# Changing a minibinder against the phosphocarrier protein HPr

A histidine sits in a loop on the surface of HPr, just ahead of a helix. In bacteria, this is the residue that relays a phosphoryl group during sugar uptake. Our target is HPr from Paenibacillus, and our starting design is a 90-residue minibinder modelled against the patch around that histidine. Every structure and outcome here comes from computation, not from experiment.

Target sequence: MQKTFKITSEDGIHARPATALVNTANKFKSEVFAESGGRKVTMKSILGVLSFGLEPGDTITFLASGEDEAEVMAALEDIMVKEGLGDLHE

Starting binder: MSMYERIARQVVDELGISEKDYQLAKRIAAKYGDKLKNPSSEELINLVKKDLRELGSESIKKLSDDELNSFAEVAIFVKAEEMLEAAANQ

The predicted pose of the binder on its target:
């Protein structure tokens, strides 16, 4: 299962919202990855998430695979939207 | 400045972590030397977090557990990178 978001935040995904995304991903059993610019990193580590250096207009794709993949994806989408980080891209 | 150092600085600045506590975190990571071979280890992160809770100043004690987890992770990776670079130059 995957969803792509277009970054709308001027600061991209910075340390506080990145912490929220990572900790949320760690609460679920599914494997969770993020992909942007040809790089794929685990969403269960703050280092990977902060490594992207995203700017407004960039895209990031979340990839969830496991028994609770729909639940973790919904939780990550909620953070992206509520924190004003990005919107679902198509 | 390395990518890990840049990420750690971003985390330190955003979470309001004192420079004293950042240097403390790196010293704590260093004492777990053998375990730095697996710097993403949950065991290592939890050991560093426990020591930071005990030895850290107010800037550590105000952090949520999630924030402390993110900080511990970045400090470990910065230290692991420093030790690898030192070894490569010998």
């Amino acid at each position: 299962m995957q969803k792509t978001f277009k970054i709308t935040s001027e600061d991209g995904i910075h340390a506080r919202p990145a912490t929220a995304l990572v900790n949320t991903a760690n609460k679920f059993k599914s494997e969770v990855f993020a992909e942007s610019g040809g790089r794929k990193v685990t969403m269960k580590s703050i280092l990977g998430v902060l490594s992207f250096g995203l700017e407004p207009g960039d895209t990031i794709t979340f990839l969830a695979s496991g028994e609770d993949e729909a639940e973790v994806m919904a939780a990550l989408e909620d953070i992206m939207v509520k924190e004003g980080l990005g919107d679902l891209h198509e | 400045m390395s990518m890990y150092e840049r990420i750690a600085r971003q985390v330190v600045d955003e979470l309001g972590i004192s420079e004293k506590d950042y240097q403390l975190a790196k010293r704590i990571a260093a004492k777990y030397g053998d375990k730095l071979k697996n710097p993403s280890s949950e065991e290592l992160i939890n050991l560093v977090k426990k020591d930071l809770r005990e030895l850290g100043s107010e800037s550590i004690k105000k952090l949520s557990d999630d924030e402390l987890n993110s900080f511990a992770e970045v400090a470990i990776f910065v230290k692991a990178e420093e030790m690898l670079e030192a070894a490569a130059n010998q």

On the target, H14 leads into a helix bearing A15, R16, P17, T19 and N23. Nearby, S45 leads into another bearing I46, L47, L50 and S51.

From the binder's helix 1, I7 rests against target L47, L50 and S51, E14 hydrogen-bonds to H14 and the backbone of A15 and R16, and L15 leans on R16. From helix 5, D66 meets target N23, E67 forms a salt bridge with R16, and S70 hydrogen-bonds to T19. Further along, binder E73 hydrogen-bonds to target S45 and the I46 backbone, while V74 and F77 touch target L47.

Each variant is built from the baseline, the best design so far, and compared with it.

Variant 1. E14K with F77Y is predicted to be harmful to binding. Lysine finds a salt bridge with target D11 but gives up glutamate's hydrogen bonds to H14 and the backbone of A15 and R16, and binder Q10 picks up contacts there. Tyrosine touches target L47 as phenylalanine did, so position 14 is the likelier cause. The starting design remains the baseline.

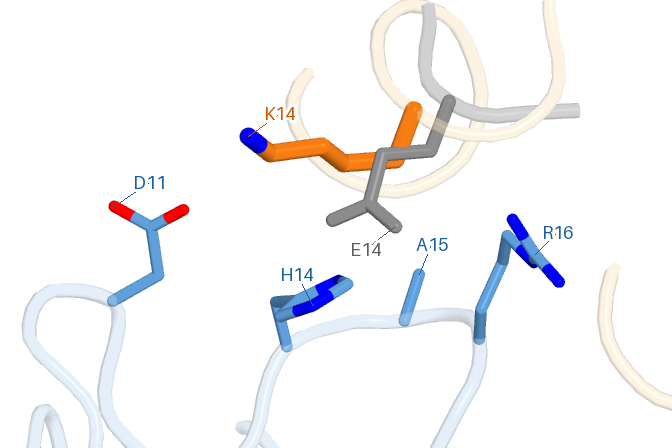
E14K beside target D11, H14, A15 and R16, with the old side chain gray, the new one orange and target residues blue. Dashes in these pictures mark polar contacts in a single prediction; the description keeps to bonds found in a majority of the models.

Variant 2. If V11W and L15E are made, binding is likely to be far poorer. Binder V11 only grazes target A15 and L50, and L15 lies against R16. Tryptophan may be too bulky, or glutamate a poor substitute for leucine's nonpolar surface, but the variant has no reliable modelled placement to check. Both changes are dropped.

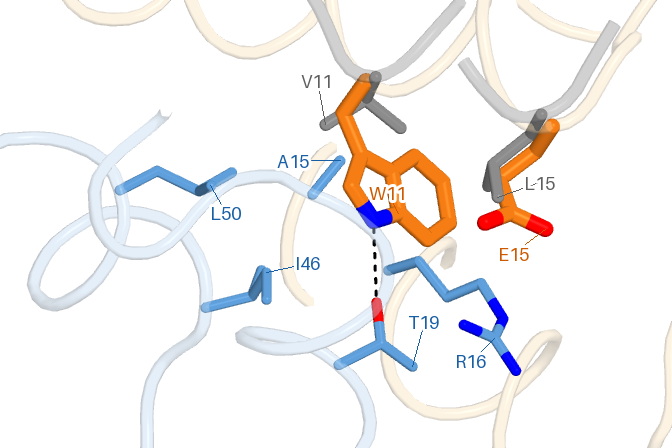
V11W and L15E near target A15, R16, T19, I46 and L50.

Variant 3. E54K, E58A and F77H together appear to have little effect on predicted binding. Binder positions 54 and 58, in helices 3 and 4, make no lasting target contact before or after. Histidine at 77 keeps the contact with target L47, suggesting that different rings can serve there. The baseline stands.

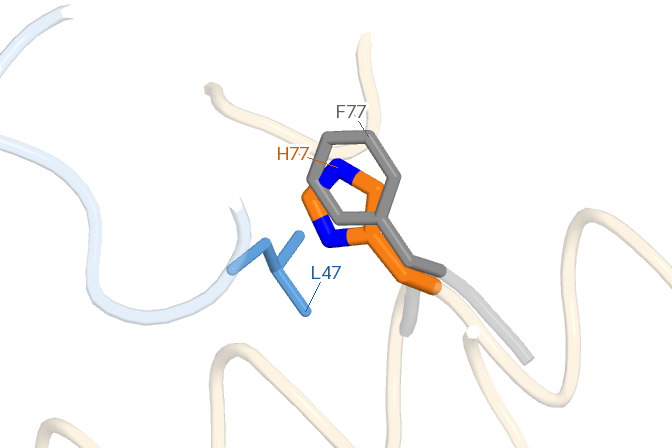
F77H beside target L47.

Variant 4. E14K, L15F and E67D, and their computed consequence for complex formation: a loss. Binder F15 still leans on target R16, and D67 keeps the salt bridge to it. K14 has a backbone hydrogen bond to R16 but loses the bonds to target H14 and A15, which again casts suspicion on the lysine. Nothing is kept.

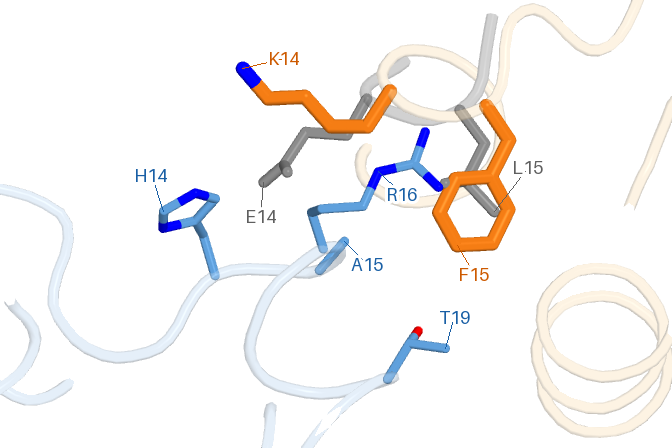
E14K and L15F with target H14, A15, R16 and T19.

Variant 5. Here's what L15F with F77H does to this binder: it greatly raises predicted affinity. Leucine packed against target R16 alone, whereas phenylalanine also covers A15. Binder H77 stays against target L47. Since F77H belonged to a neutral set in variant 3, the broader ring at 15 is the more plausible source, though neither change is tested alone and L15F did not rescue variant 4. Both enter the new baseline.

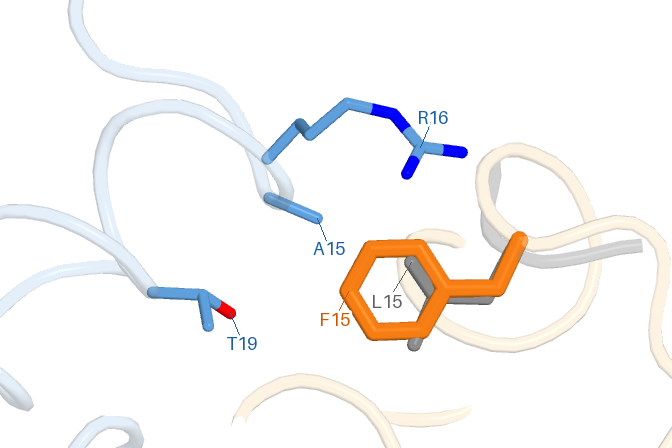
L15F beside target A15, R16 and T19.

Variant 6. Q10R, F15P and V74R are predicted to be very harmful to binding, and the complex can no longer be modelled with confidence. Binder Q10 had little contact to lose. Proline, however, removes the ring over target A15 and R16 and may distort helix 1, while arginine at 74 puts a charge where valine met the nonpolar target L47. All are discarded.

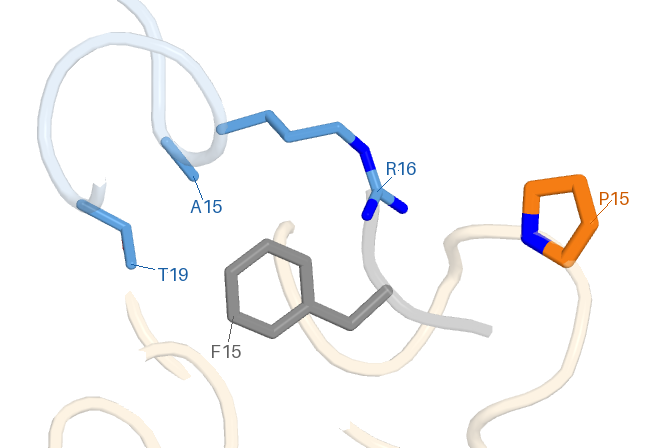
F15P, laid onto the earlier design's pose, near target A15, R16 and T19.

Variant 7. If D66E and E73D are made, binding is likely to be comparable. Binder E66 still touches target N23, though without the hydrogen bond. The shorter D73 loses packing against target S45, I46 and L47 but still hydrogen-bonds to S45 and the I46 backbone, hinting that these bonds are the position's main job. The baseline is unchanged.

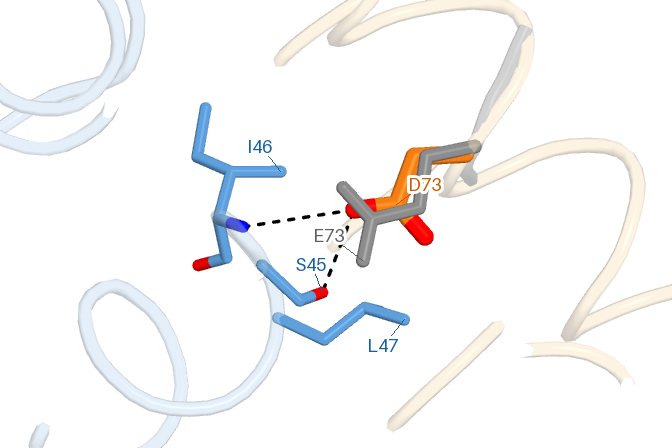
E73D with target S45, I46 and L47.

Variant 8. E14K with E67F appears to impair predicted binding severely. The pair removes both the glutamate bonded to target H14 and the one paired with R16. No trustworthy pose emerges, but losing both acids around a positively charged arginine is a reasonable explanation. Neither change is carried forward.

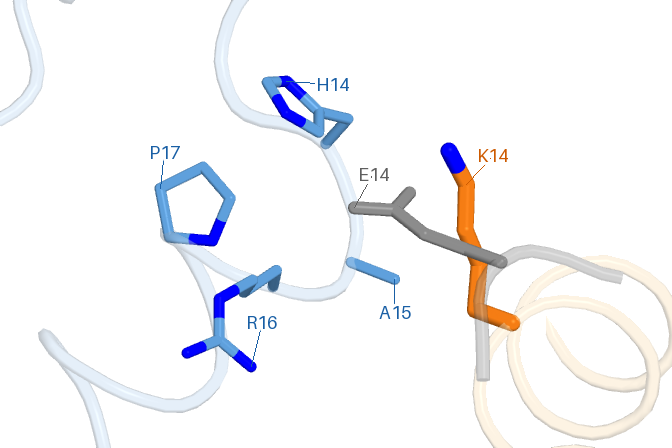
E14K near target H14, A15, R16 and P17.

Variant 9. Y4W and E73V, and their modelled consequence for complex formation: a large loss. Tryptophan in helix 1 touches target L47 just as tyrosine did. Valine keeps contact with target I46 and L47, but its side chain cannot hydrogen-bond to S45 or the I46 backbone. That probably matters, although the bulkier W4 may contribute. The baseline holds.

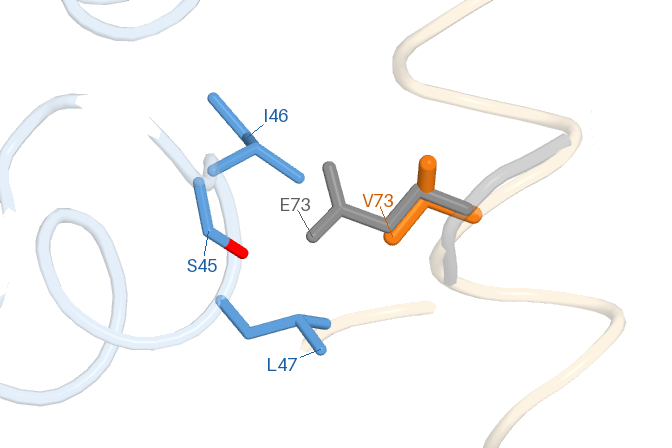
E73V beside target S45, I46 and L47.

Variant 10. Here's what V11Y with E67N does: it sharply lowers expected affinity. Neutral asparagine cannot keep the salt bridge to target R16, and tyrosine may crowd the space by target A15 and L50, as suspected of tryptophan in variant 2. The binder's placement is too uncertain to tell these effects apart, and both changes are dropped.

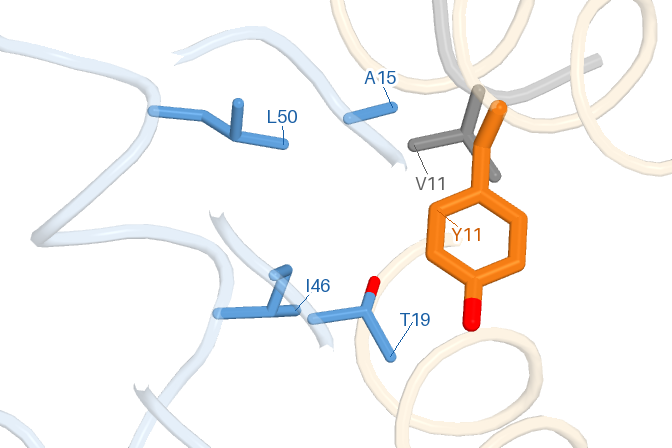
V11Y among target A15, T19, I46 and L50.

Variant 11. For binding, E14D, D66A and E73K are computed to be very harmful. Binder D14 still reaches the backbone of target A15 but loses the hydrogen bonds to H14 and R16. A66 loses its bond to target N23, and K73 only brushes target K44, I46 and L47. With polar contacts disappearing across the interface, no single change can be blamed, and none is kept.

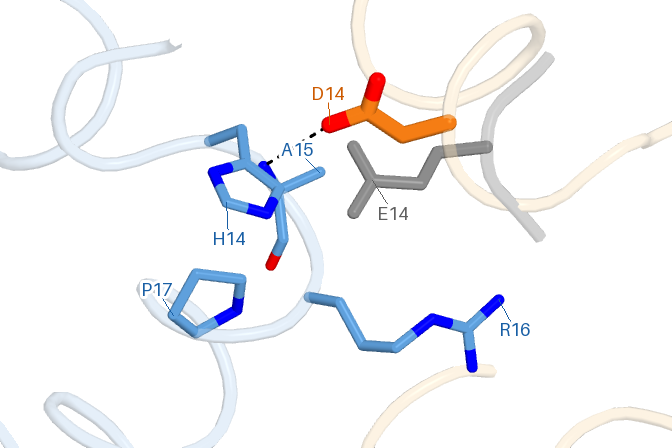
E14D with target H14, A15, R16 and P17.

Variant 12. If M3H, Q10M and D34E are made, binding is likely to be better. Glutamine at 10 hardly met the target, whereas methionine settles against L50, a natural partner for a flexible nonpolar side chain. Binder S70 also gains packing against target T19. Binder position 3 still only skims target S51, and position 34, in a loop, has no stable contact. M10 looks the likeliest contributor, and all three changes join the baseline.

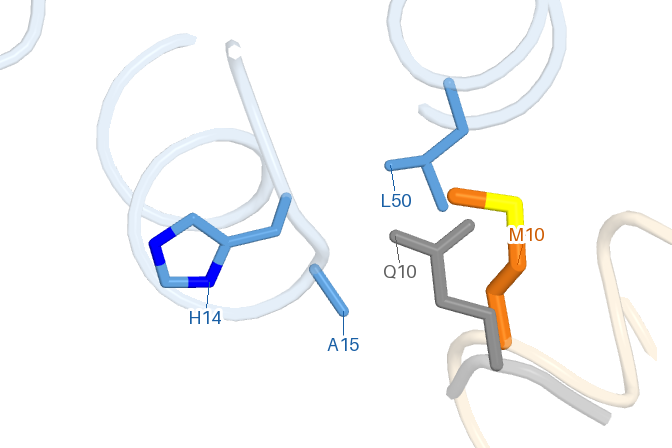
Q10M near target H14, A15 and L50.

Variant 13. E14W with D66S appears to impair modelled binding greatly, leaving no dependable pose. Tryptophan cannot accept hydrogen bonds as glutamate did around target H14, A15 and R16, and serine may fall short of target N23. The baseline stays.

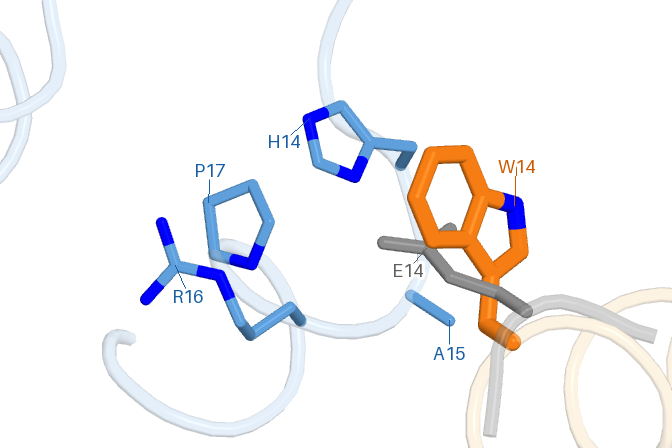
E14W beside target H14, A15, R16 and P17.

Variant 14. M10Q and E34D, and their predicted consequence for complex formation: a loss. This undoes variant 12 except for binder H3. Packing between position 10 and target L50 fades, and binder I7 loses target S51. Because position 34 makes no steady contact either way, the result supports a role for methionine. The baseline keeps M10 and E34.

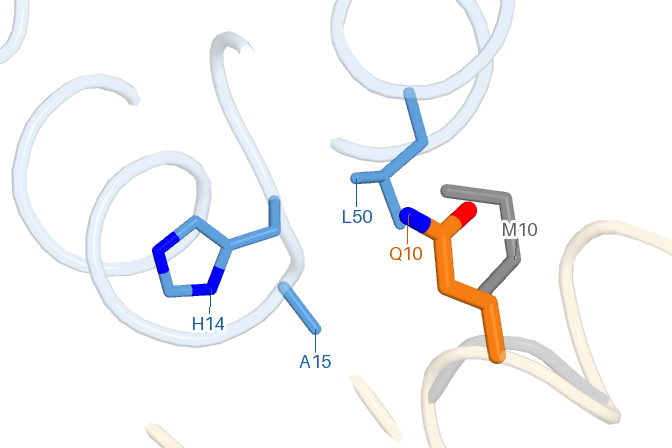
M10Q near target H14, A15 and L50.

Variant 15. Here's what D66E with E73I does: it lowers predicted affinity. Isoleucine lies against target I46 and L47 without the hydrogen bonds to S45 and the I46 backbone. Binder E66 loses its bond to target N23, and I7 slips off target S51. D66E was tolerated alongside an acid at 73 in variant 7, so isoleucine is the stronger suspect. Neither change is adopted.

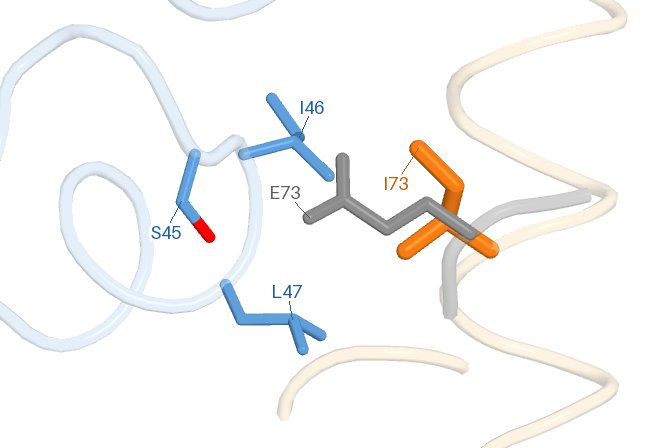
E73I with target S45, I46 and L47.

Variant 16. E14V, E67S and S70T are expected to be very harmful to binding. The acids facing target H14 and R16 both go, which may be explanation enough. Threonine keeps a hydroxyl like the one serine offered target T19, but without a credible pose its effect is unknown. The baseline is retained.

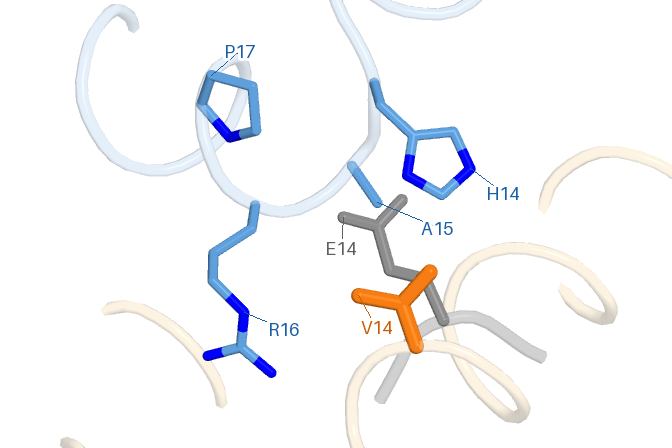
E14V beside target H14, A15, R16 and P17.

Variant 17. If E14Q, D66H and V74W are made, binding is likely to be far poorer. Glutamine has glutamate's reach without its charge, histidine replaces the partner of target N23, and tryptophan may overfill valine's place against target L47. No convincing placement is found, so the cause stays open. These changes are discarded.

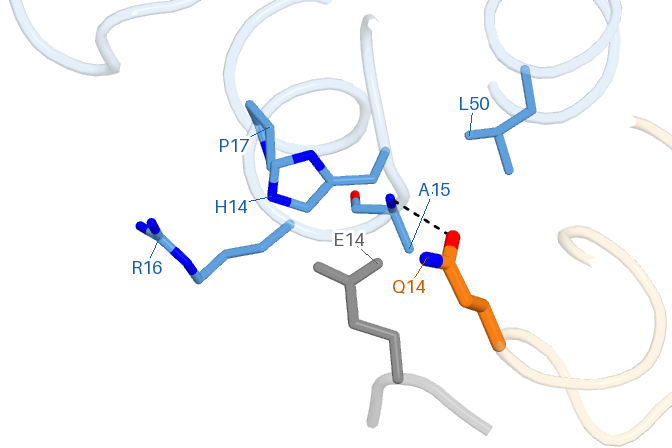
E14Q with target H14, A15, R16, P17 and L50.

The best design overall is variant 12, which carries M3H, Q10M, L15F, D34E and F77H. It is predicted to bind far better than the start, and its interface is modelled with confidence.

Final binder: MSHYERIARMVVDEFGISEKDYQLAKRIAAKYGEKLKNPSSEELINLVKKDLRELGSESIKKLSDDELNSFAEVAIHVKAEEMLEAAANQ

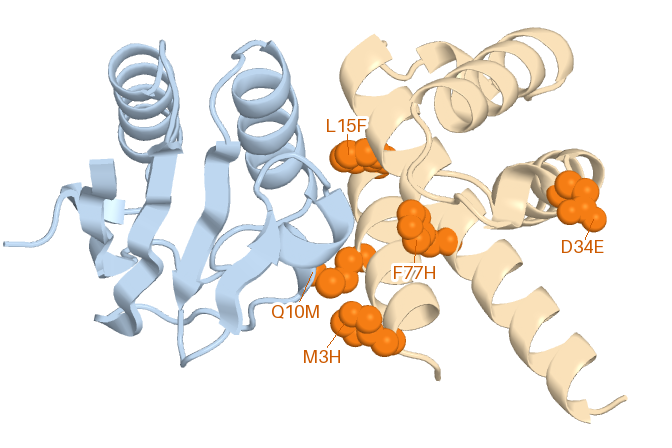
The final complex, with the target pale blue, the binder pale orange and side chains that differ from the start as orange spheres.

What does this target want from a binder? The predictions favor acids where its helices begin: glutamate at binder position 14 for target H14, A15 and R16, and glutamate or aspartate at 73 for target S45 and I46. Backbone NH groups are exposed at the start of a helix, which probably explains why carboxylates suit both places. They also favor an acid at binder position 67 to pair with target R16. Every variant that removes one of these charges fares worse, although always in company with other changes.

Around those anchors, the predictions favor nonpolar packing: phenylalanine at binder position 15 over target A15 and R16, methionine at 10 against target L50, and the retained I7 and V74 against target L47. Binder position 77 seems to accept phenylalanine or histidine, and 66 either acid. The predictions argue against large aromatics at binder position 11, proline or glutamate at 15, arginine or tryptophan at 74 and, most consistently, any replacement of E14.